The binder covered a surface of strands and adjoining loops on a YdhG-like domain-containing protein from Mycoplasmatota, where tyrosines and other hydrophobic side chains lay among arginines, lysines and polar groups.

Target sequence: MKLNDDVLGYLNTLDPKRKQDMVVLMELTHQITGYDPTLVGTILYFGHLTYKYKTGRSGVMPLVGISSRKQAITIYMSYDINQYEDLNLLGKYQTGKGCLYIKKTEDVSLDVLEELMRKAIKDTLALDFITVNEVNV

Starting minibinder, 65 residues: GNYLFTEKEEKFLKLFLKKYGKKLKKLGVNVEMIESVDDLDYAISSQPPEFYKYLKEVKEELKNQ

Predicted complex (target, then binder):
Amino acid sequence: MKLNDDVLGYLNTLDPKRKQDMVVLMELTHQITGYDPTLVGTILYFGHLTYKYKTGRSGVMPLVGISSRKQAITIYMSYDINQYEDLNLLGKYQTGKGCLYIKKTEDVSLDVLEELMRKAIKDTLALDFITVNEVNV
Amino acid sequence: GNYLFTEKEEKFLKLFLKKYGKKLKKLGVNVEMIESVDDLDYAISSQPPEFYKYLKEVKEELKNQ
Repeated sequence: MKLNDDVLGYLNTLDPKRKQDMVVLMELTHQITGYDPTLVGTILYFGHLTYKYKTGRSGVMPLVGISSRKQAITIYMSYDINQYEDLNLLGKYQTGKGCLYIKKTEDVSLDVLEELMRKAIKDTLALDFITVNEVNV
Repeated sequence: GNYLFTEKEEKFLKLFLKKYGKKLKKLGVNVEMIESVDDLDYAISSQPPEFYKYLKEVKEELKNQ
């Protein structure tokens, strides 16, 4: 996994435990997606998608995003993971629309998280309003 | 620094969530976990166009304070 200066700088602002957890999740996400992380604002992007809704609204989102926040680590998965039954096996977490929140990696099964991420990615890429960007940011 | 955002961004986020947080919550957004304007932007990316109008309204309101 290649880390540019922006990503290294971001990680070096984190306390040691949070940095360790972020690197674990980043390595897992790199293995699943094949993308290196890019820092866009305050979010690490693993892949870039263009969404284009029937209303004409469009923009860019990560295939998978990860951020460090005060309350939790946020994993941005554009698909609604609440419908997956494997979520019951994940451990200690919260969810929101397109988001999974965990306080530390020990709170969850990384094997279950990998299965959820792979399924969410597959279902995201099947959406008819999503296009994978070929150009790195 | 770590988890730090600008004072302007914090004021904007608090005012936006005070005015429109219930609408976001009804749409399934976990508003308690929104800590950055980037989190807000992600949350509204799939919402009706009126949320972008609300962003502009809150920006103008803060200018008048």

All structures and binding effects described here were computed, and none was measured.

In the starting model, the binder loop before helix 2 ran past target Lys97, Tyr101 and Gln71. From helix 2, Asp38 met target Thr42, Asp39 met target Arg69, and Tyr42 lay against target Pro62, Tyr76 and Cys99. Each new design was built from and compared with the working design, the best one up to that point.

Asp39→Asn + Pro48→Val gave a large loss in predicted affinity. Asp39 had formed a salt bridge with target Arg69 and a hydrogen bond with target Tyr76, whereas the neutral asparagine only rested against the arginine. Loop position 48 traded a glancing contact with target Arg57 for one with Lys97. Although binder Asp38 picked up a bridge to Arg69, the missing charge at 39 seemed the likelier cause.

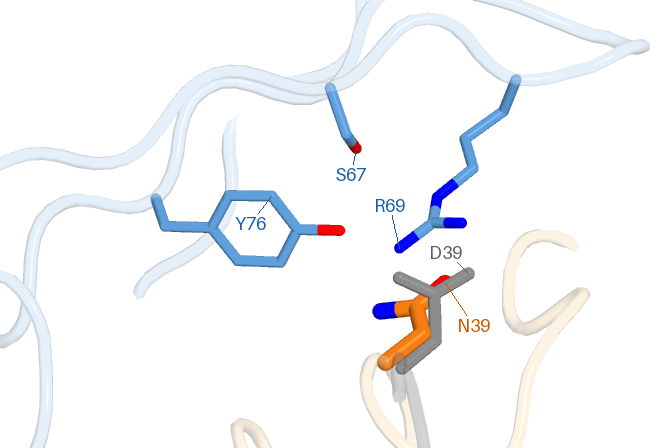
Asp39→Asn beside target Ser67, Arg69 and Tyr76, with the old side chain gray, the new one orange and target residues blue. The close-ups each come from a single predicted structure, whose polar contacts are dashed; the text goes by what most predictions agree on, which may be fewer bonds.

Relative to the working design, Tyr3→Ser + Asp38→Asn was predicted to bind worse. Tyr3, in the binder's first loop, had hydrogen-bonded to target Arg18 and Ser68 and lain along Ser68 to Lys70, while the small serine held no lasting contact. Asn38 kept the hydrogen bonds to target Thr42. Either the lost ring or the lost charge could have been responsible.

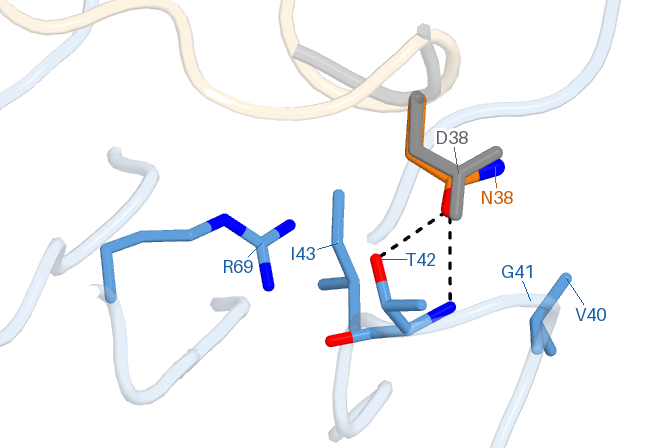
Asp38→Asn with target Gly41, Thr42, Ile43 and Arg69.

The computed effect of Leu27→Gln + Ser36→Asp + Tyr52→Phe on binding was positive, and this became the working design. Loop residue Ser36 had only grazed target Thr42 and Arg69, but aspartate hydrogen-bonded to the first and formed a salt bridge with the second. Position 27 in helix 1 still skimmed target Lys97, and position 52 in helix 3 still leaned on target Arg57. The new carboxylate was the most plausible contributor, though it was not tested alone.

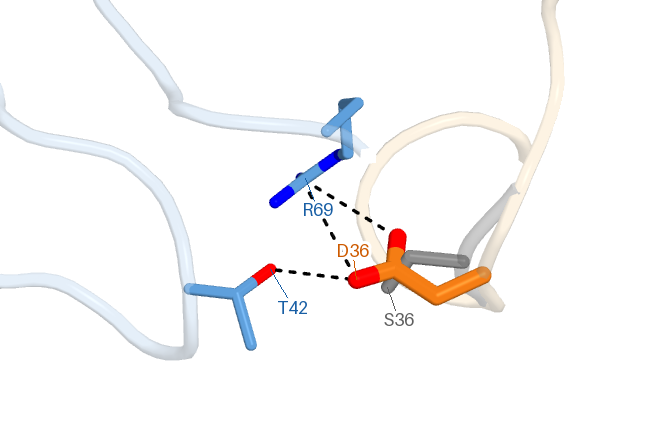
Ser36→Asp next to target Thr42 and Arg69.

Gly28→Ile + Tyr42→Asn was modelled as strongly unfavorable for binding. No reliable bound arrangement emerged, so only the old contacts offered clues. Loop residue Gly28 had paired its backbone with that of target Lys97, a geometry that a branched side chain might disturb, and asparagine could hardly replace an aromatic ring against target Pro62, Tyr76 and Cys99.

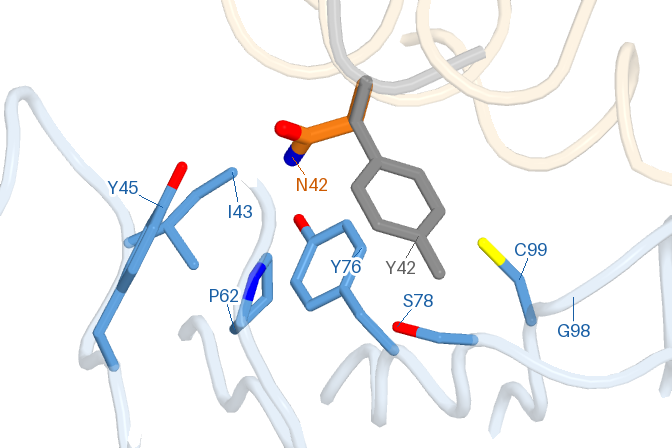
Tyr42→Asn, superimposed on the earlier design's pose, among target Pro62, Tyr76 and Cys99.

Ser46→Val + Gln47→Glu lowered predicted affinity. Both helix 2 positions had been marginal contacts. Val46 now met target Tyr79, and Glu47 formed a salt bridge with target Lys97 and a backbone hydrogen bond to Arg57, while binder Tyr42 lost its bond to the backbone of target Gly98. These mostly added contacts did not explain the decline.

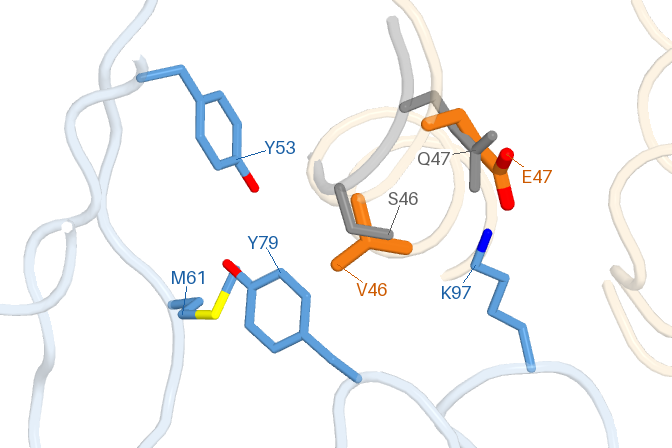
Ser46→Val + Gln47→Glu with target Tyr53, Met61, Tyr79 and Lys97.

Compared with the working design, Tyr3→Phe + Ser45→Phe was expected to bind about the same. Tyr3 by now only brushed target Gly41, and phenylalanine reached target Tyr10, Thr13 and Leu39. In helix 2, Phe45 kept serine's contact with target Tyr51 and added Met61 and Tyr79. Small losses at binder Asp39 and Tyr42 may have offset the extra hydrophobic contact, and neither substitution was kept.

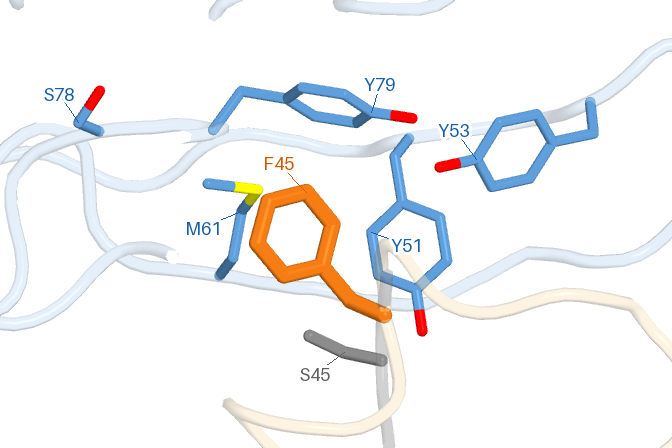
Ser45→Phe among target Tyr51, Tyr53, Met61 and Tyr79.

The predicted effect of Tyr42→Trp + Pro49→Leu was strongly negative, and the binder could not be placed with confidence. Tryptophan may have been too bulky for the site that tyrosine occupied. Replacing Pro49, which had touched target Thr55, also removed a backbone restraint at the start of helix 3.

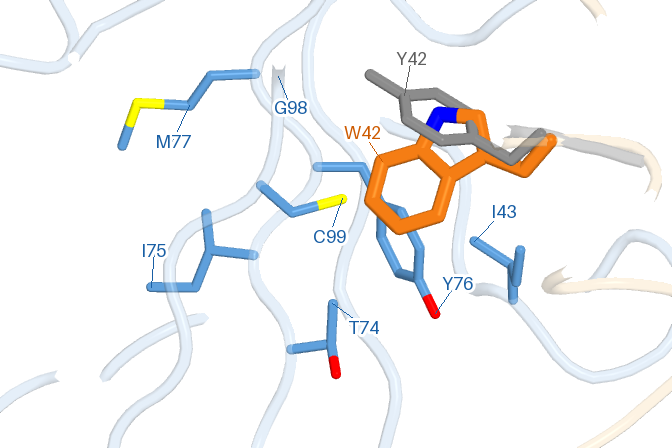
Tyr42→Trp, overlaid on the earlier design's pose, near target Ile43, Tyr76, Gly98 and Cys99.

Tyr3→Phe + Asn30→Asp came out neutral for predicted binding and was not carried forward. Phe3 found no stable partner this time. Loop residue Asn30 had hydrogen-bonded to the backbone of target Thr95 and rested on Tyr101, while aspartate merely skirted them, suggesting that those contacts contributed little.

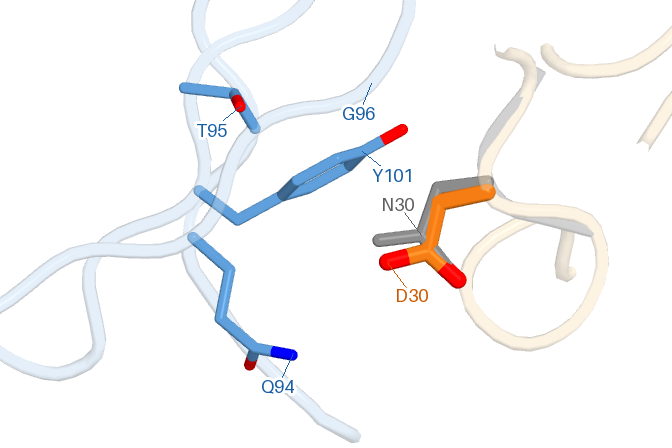
Asn30→Asp beside target Gln94, Thr95, Gly96 and Tyr101.

Ser46→Val + Pro48→Val brought a gain in predicted affinity and became the working design. Where Ser46 had scarcely reached target Tyr53, valine settled against target Met61 and Ser78, with the methionine offering a suitably nonpolar partner. Val48 just grazed target Lys97, where proline had made no steady contact. Binder Asn30, Ser45 and Gln47 gained hydrogen bonds to target Gln94, Tyr51 and the Gly96 backbone, respectively. Each valine had earlier appeared in a losing pair, so the benefit seemed to depend on context, perhaps through a reseating of helix 2.

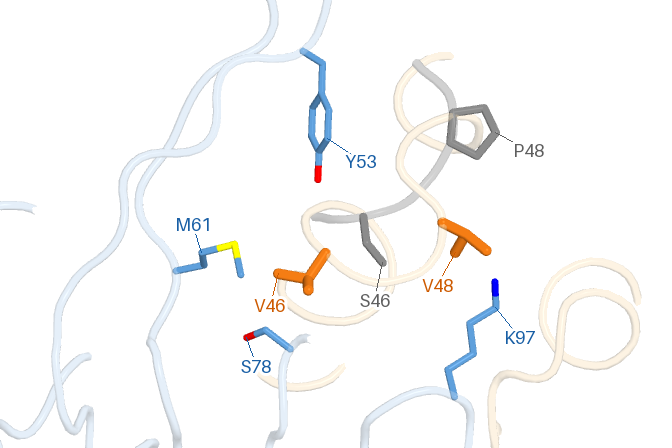
Ser46→Val + Pro48→Val with target Tyr53, Met61, Ser78 and Lys97.

Relative to that design, Tyr42→Lys + Pro49→Asn was predicted to bind far worse. Lysine still reached target Pro62 and Tyr76, and added Ile43 and the Val60 backbone, but gave up Cys99 and a hydrogen bond to Ser78. Position 49 exchanged packing against target Tyr53 for a backbone bond to Arg57. A flexible, charged chain was probably a poor substitute for the ring, though the lost proline may also have mattered.

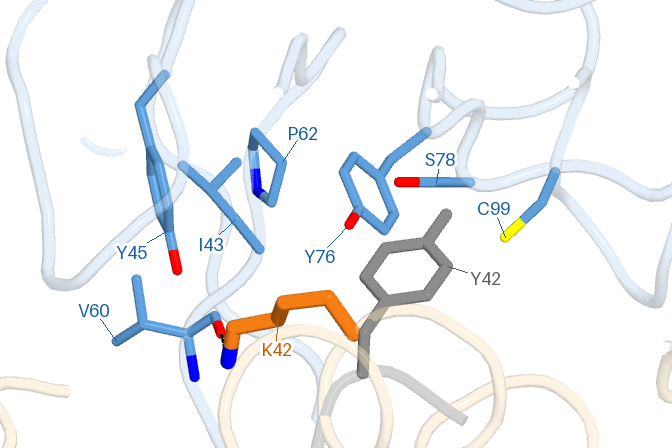
Tyr42→Lys among target Ile43, Val60, Pro62, Tyr76 and Cys99.

The modelled effect of Glu35→Asp + Tyr42→Ile on binding was strongly negative. From its loop, Glu35 had hydrogen-bonded to the backbone of target Lys70 and Gln71 and to the Gln71 side chain. Aspartate, one carbon shorter, kept only contact with target Arg69. Ile42 lay against target Ile43, Pro62 and Tyr76 but missed Cys99 and Ser78. Preserving charge at one position and hydrophobicity at the other was not enough, perhaps because both lost reach.

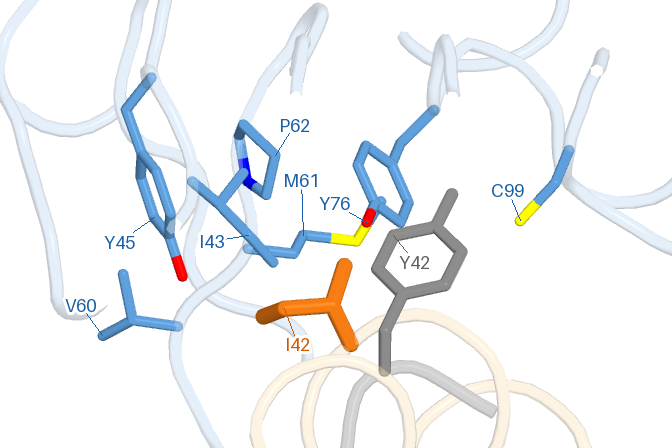
Tyr42→Ile with target Ile43, Pro62, Tyr76 and Cys99.

Phe5→Asp + Gln47→Glu was computed to be favorable for binding and gave the next working design. Loop position 5 made no steady target contact before or after. Glu47 stayed against target Lys97 and replaced glutamine's bond to the Gly96 backbone with bonds to the backbone of Lys97 and Gly98. A carboxylate suits backbone amides beside a lysine, but this glutamate had been in a losing design that retained Pro48, so any benefit probably depended on its neighbors.

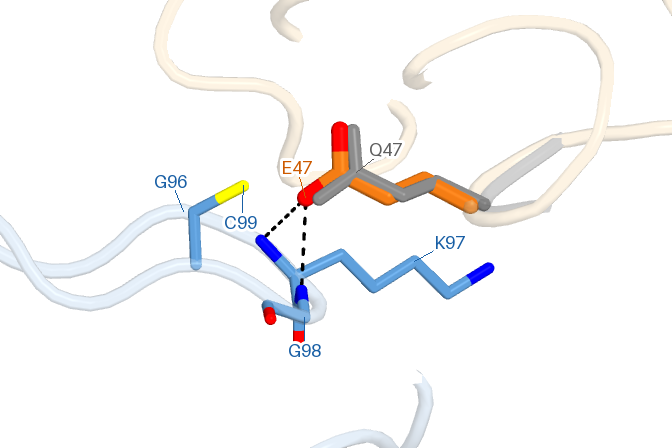
Gln47→Glu alongside target Gly96, Lys97, Gly98 and Cys99.

Glu47→Asp + Leu55→Val left predicted affinity about level and was not adopted. The shorter acid dropped some contacts but still hydrogen-bonded to target Lys97 and Gly98, which apparently sufficed. Position 55 in helix 3 had no lasting target contact with either side chain.

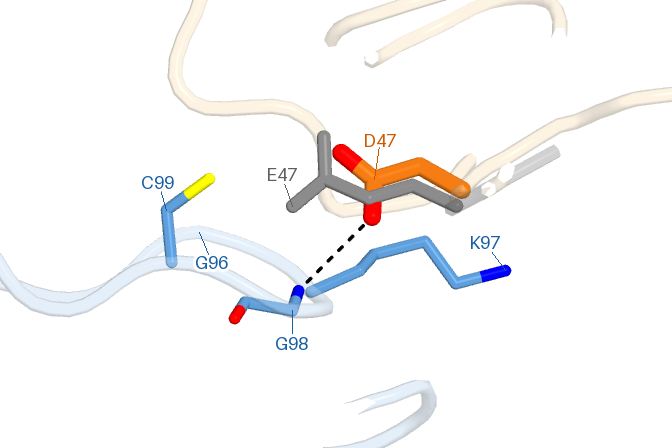
Glu47→Asp beside target Gly96 through Cys99.

Against the working design, Asp36→Gly + Glu47→Leu was expected to bind far worse. The prediction settled on no trustworthy complex. Glycine removed the carboxylate that had held target Thr42 and Arg69, and leucine's side chain could not accept hydrogen bonds from target Lys97 and Gly98, so two polar anchors were plausibly lost together.

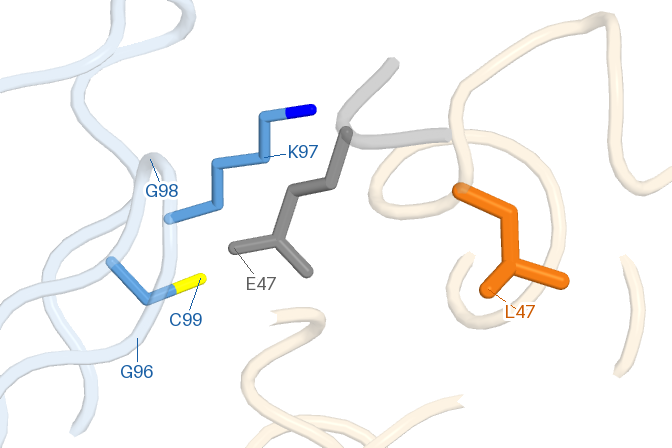
Glu47→Leu, placed on the earlier design's pose, near target Gly96 through Cys99.

The effect of Pro49→Lys + Phe52→Ile on predicted binding was strongly negative. Position 49 moved from target Tyr53 to Ser78, and position 52 from target Arg57 to Phe129, while binder Val46 lost target Met61. The changed partners suggested that helix 3 had shifted without its proline and aromatic ring.

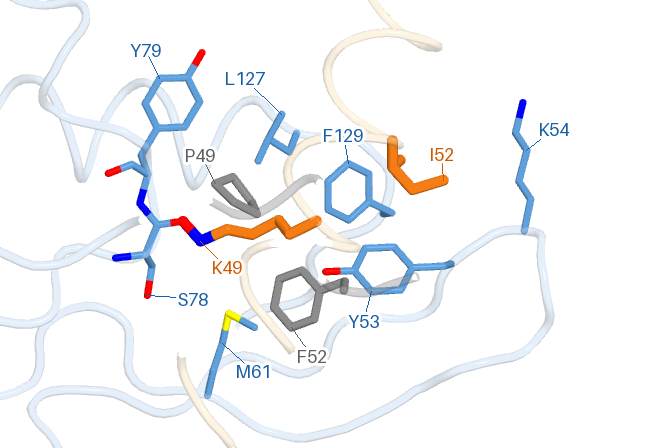
Pro49→Lys + Phe52→Ile, with the old binder laid onto the new pose, near target Tyr53, Met61, Ser78 and Phe129.

Met33→Val + Asp39→Met was predicted to be strongly unfavorable for binding. In the loop, Val33 kept target Tyr101 but no longer reached Gln71, and binder Glu35 lost its bond to that glutamine's side chain. Met39 touched target Arg69 without the salt bridge or the hydrogen bond to Tyr76. This echoed Asn39 and again pointed to the carboxylate, although neither design isolated it.

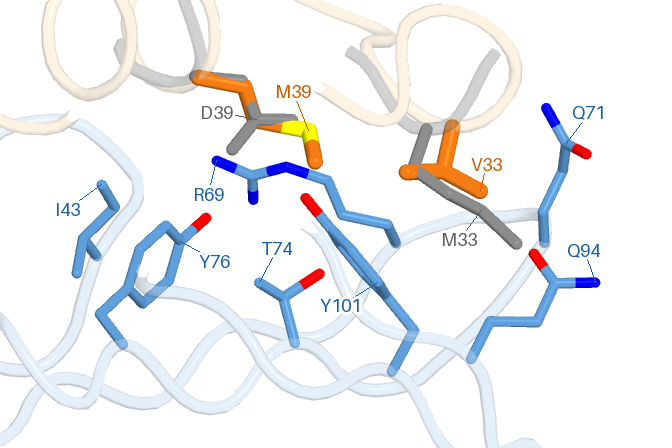
Met33→Val + Asp39→Met with target Arg69, Gln71, Tyr76 and Tyr101.

The best design overall carried Phe5→Asp + Leu27→Gln + Ser36→Asp + Ser46→Val + Gln47→Glu + Pro48→Val + Tyr52→Phe. It was predicted to bind far better than the start, with a confidently modelled interface.

Final sequence: GNYLDTEKEEKFLKLFLKKYGKKLKKQGVNVEMIEDVDDLDYAISVEVPEFFKYLKEVKEELKNQ

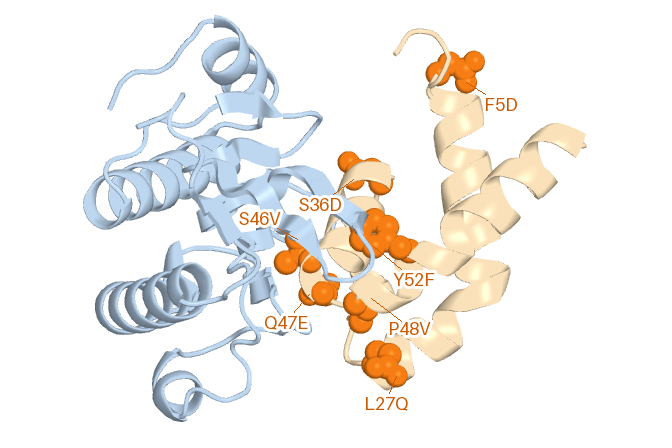
The whole final complex, with the target pale blue, the binder pale orange and side chains that differ from the start as orange spheres.

The predictions favored a binder anchored by helix 2 and the loop before it, though substitutions always came in groups and each position's role remained an inference. The preferred pattern placed Asp36, Asp38 and Asp39 around target Thr42 and Arg69, the long side chains of Met33 and Glu35 at target Gln71, and Tyr42 against target Pro62, Tyr76 and Cys99. With Val48 present, it also included valine at 46 against target Met61 and either acid at 47 beside target Lys97 and Gly98, followed by Pro49 and an aromatic residue at 52 facing target Tyr53 and Arg57.

Phenylalanine at binder positions 3 and 45 brought no predicted advantage. The changes to avoid, on this evidence, were replacing Tyr42 or Pro49, removing the interface carboxylates, shortening residues 33 or 35, and putting a bulky side chain in place of Gly28.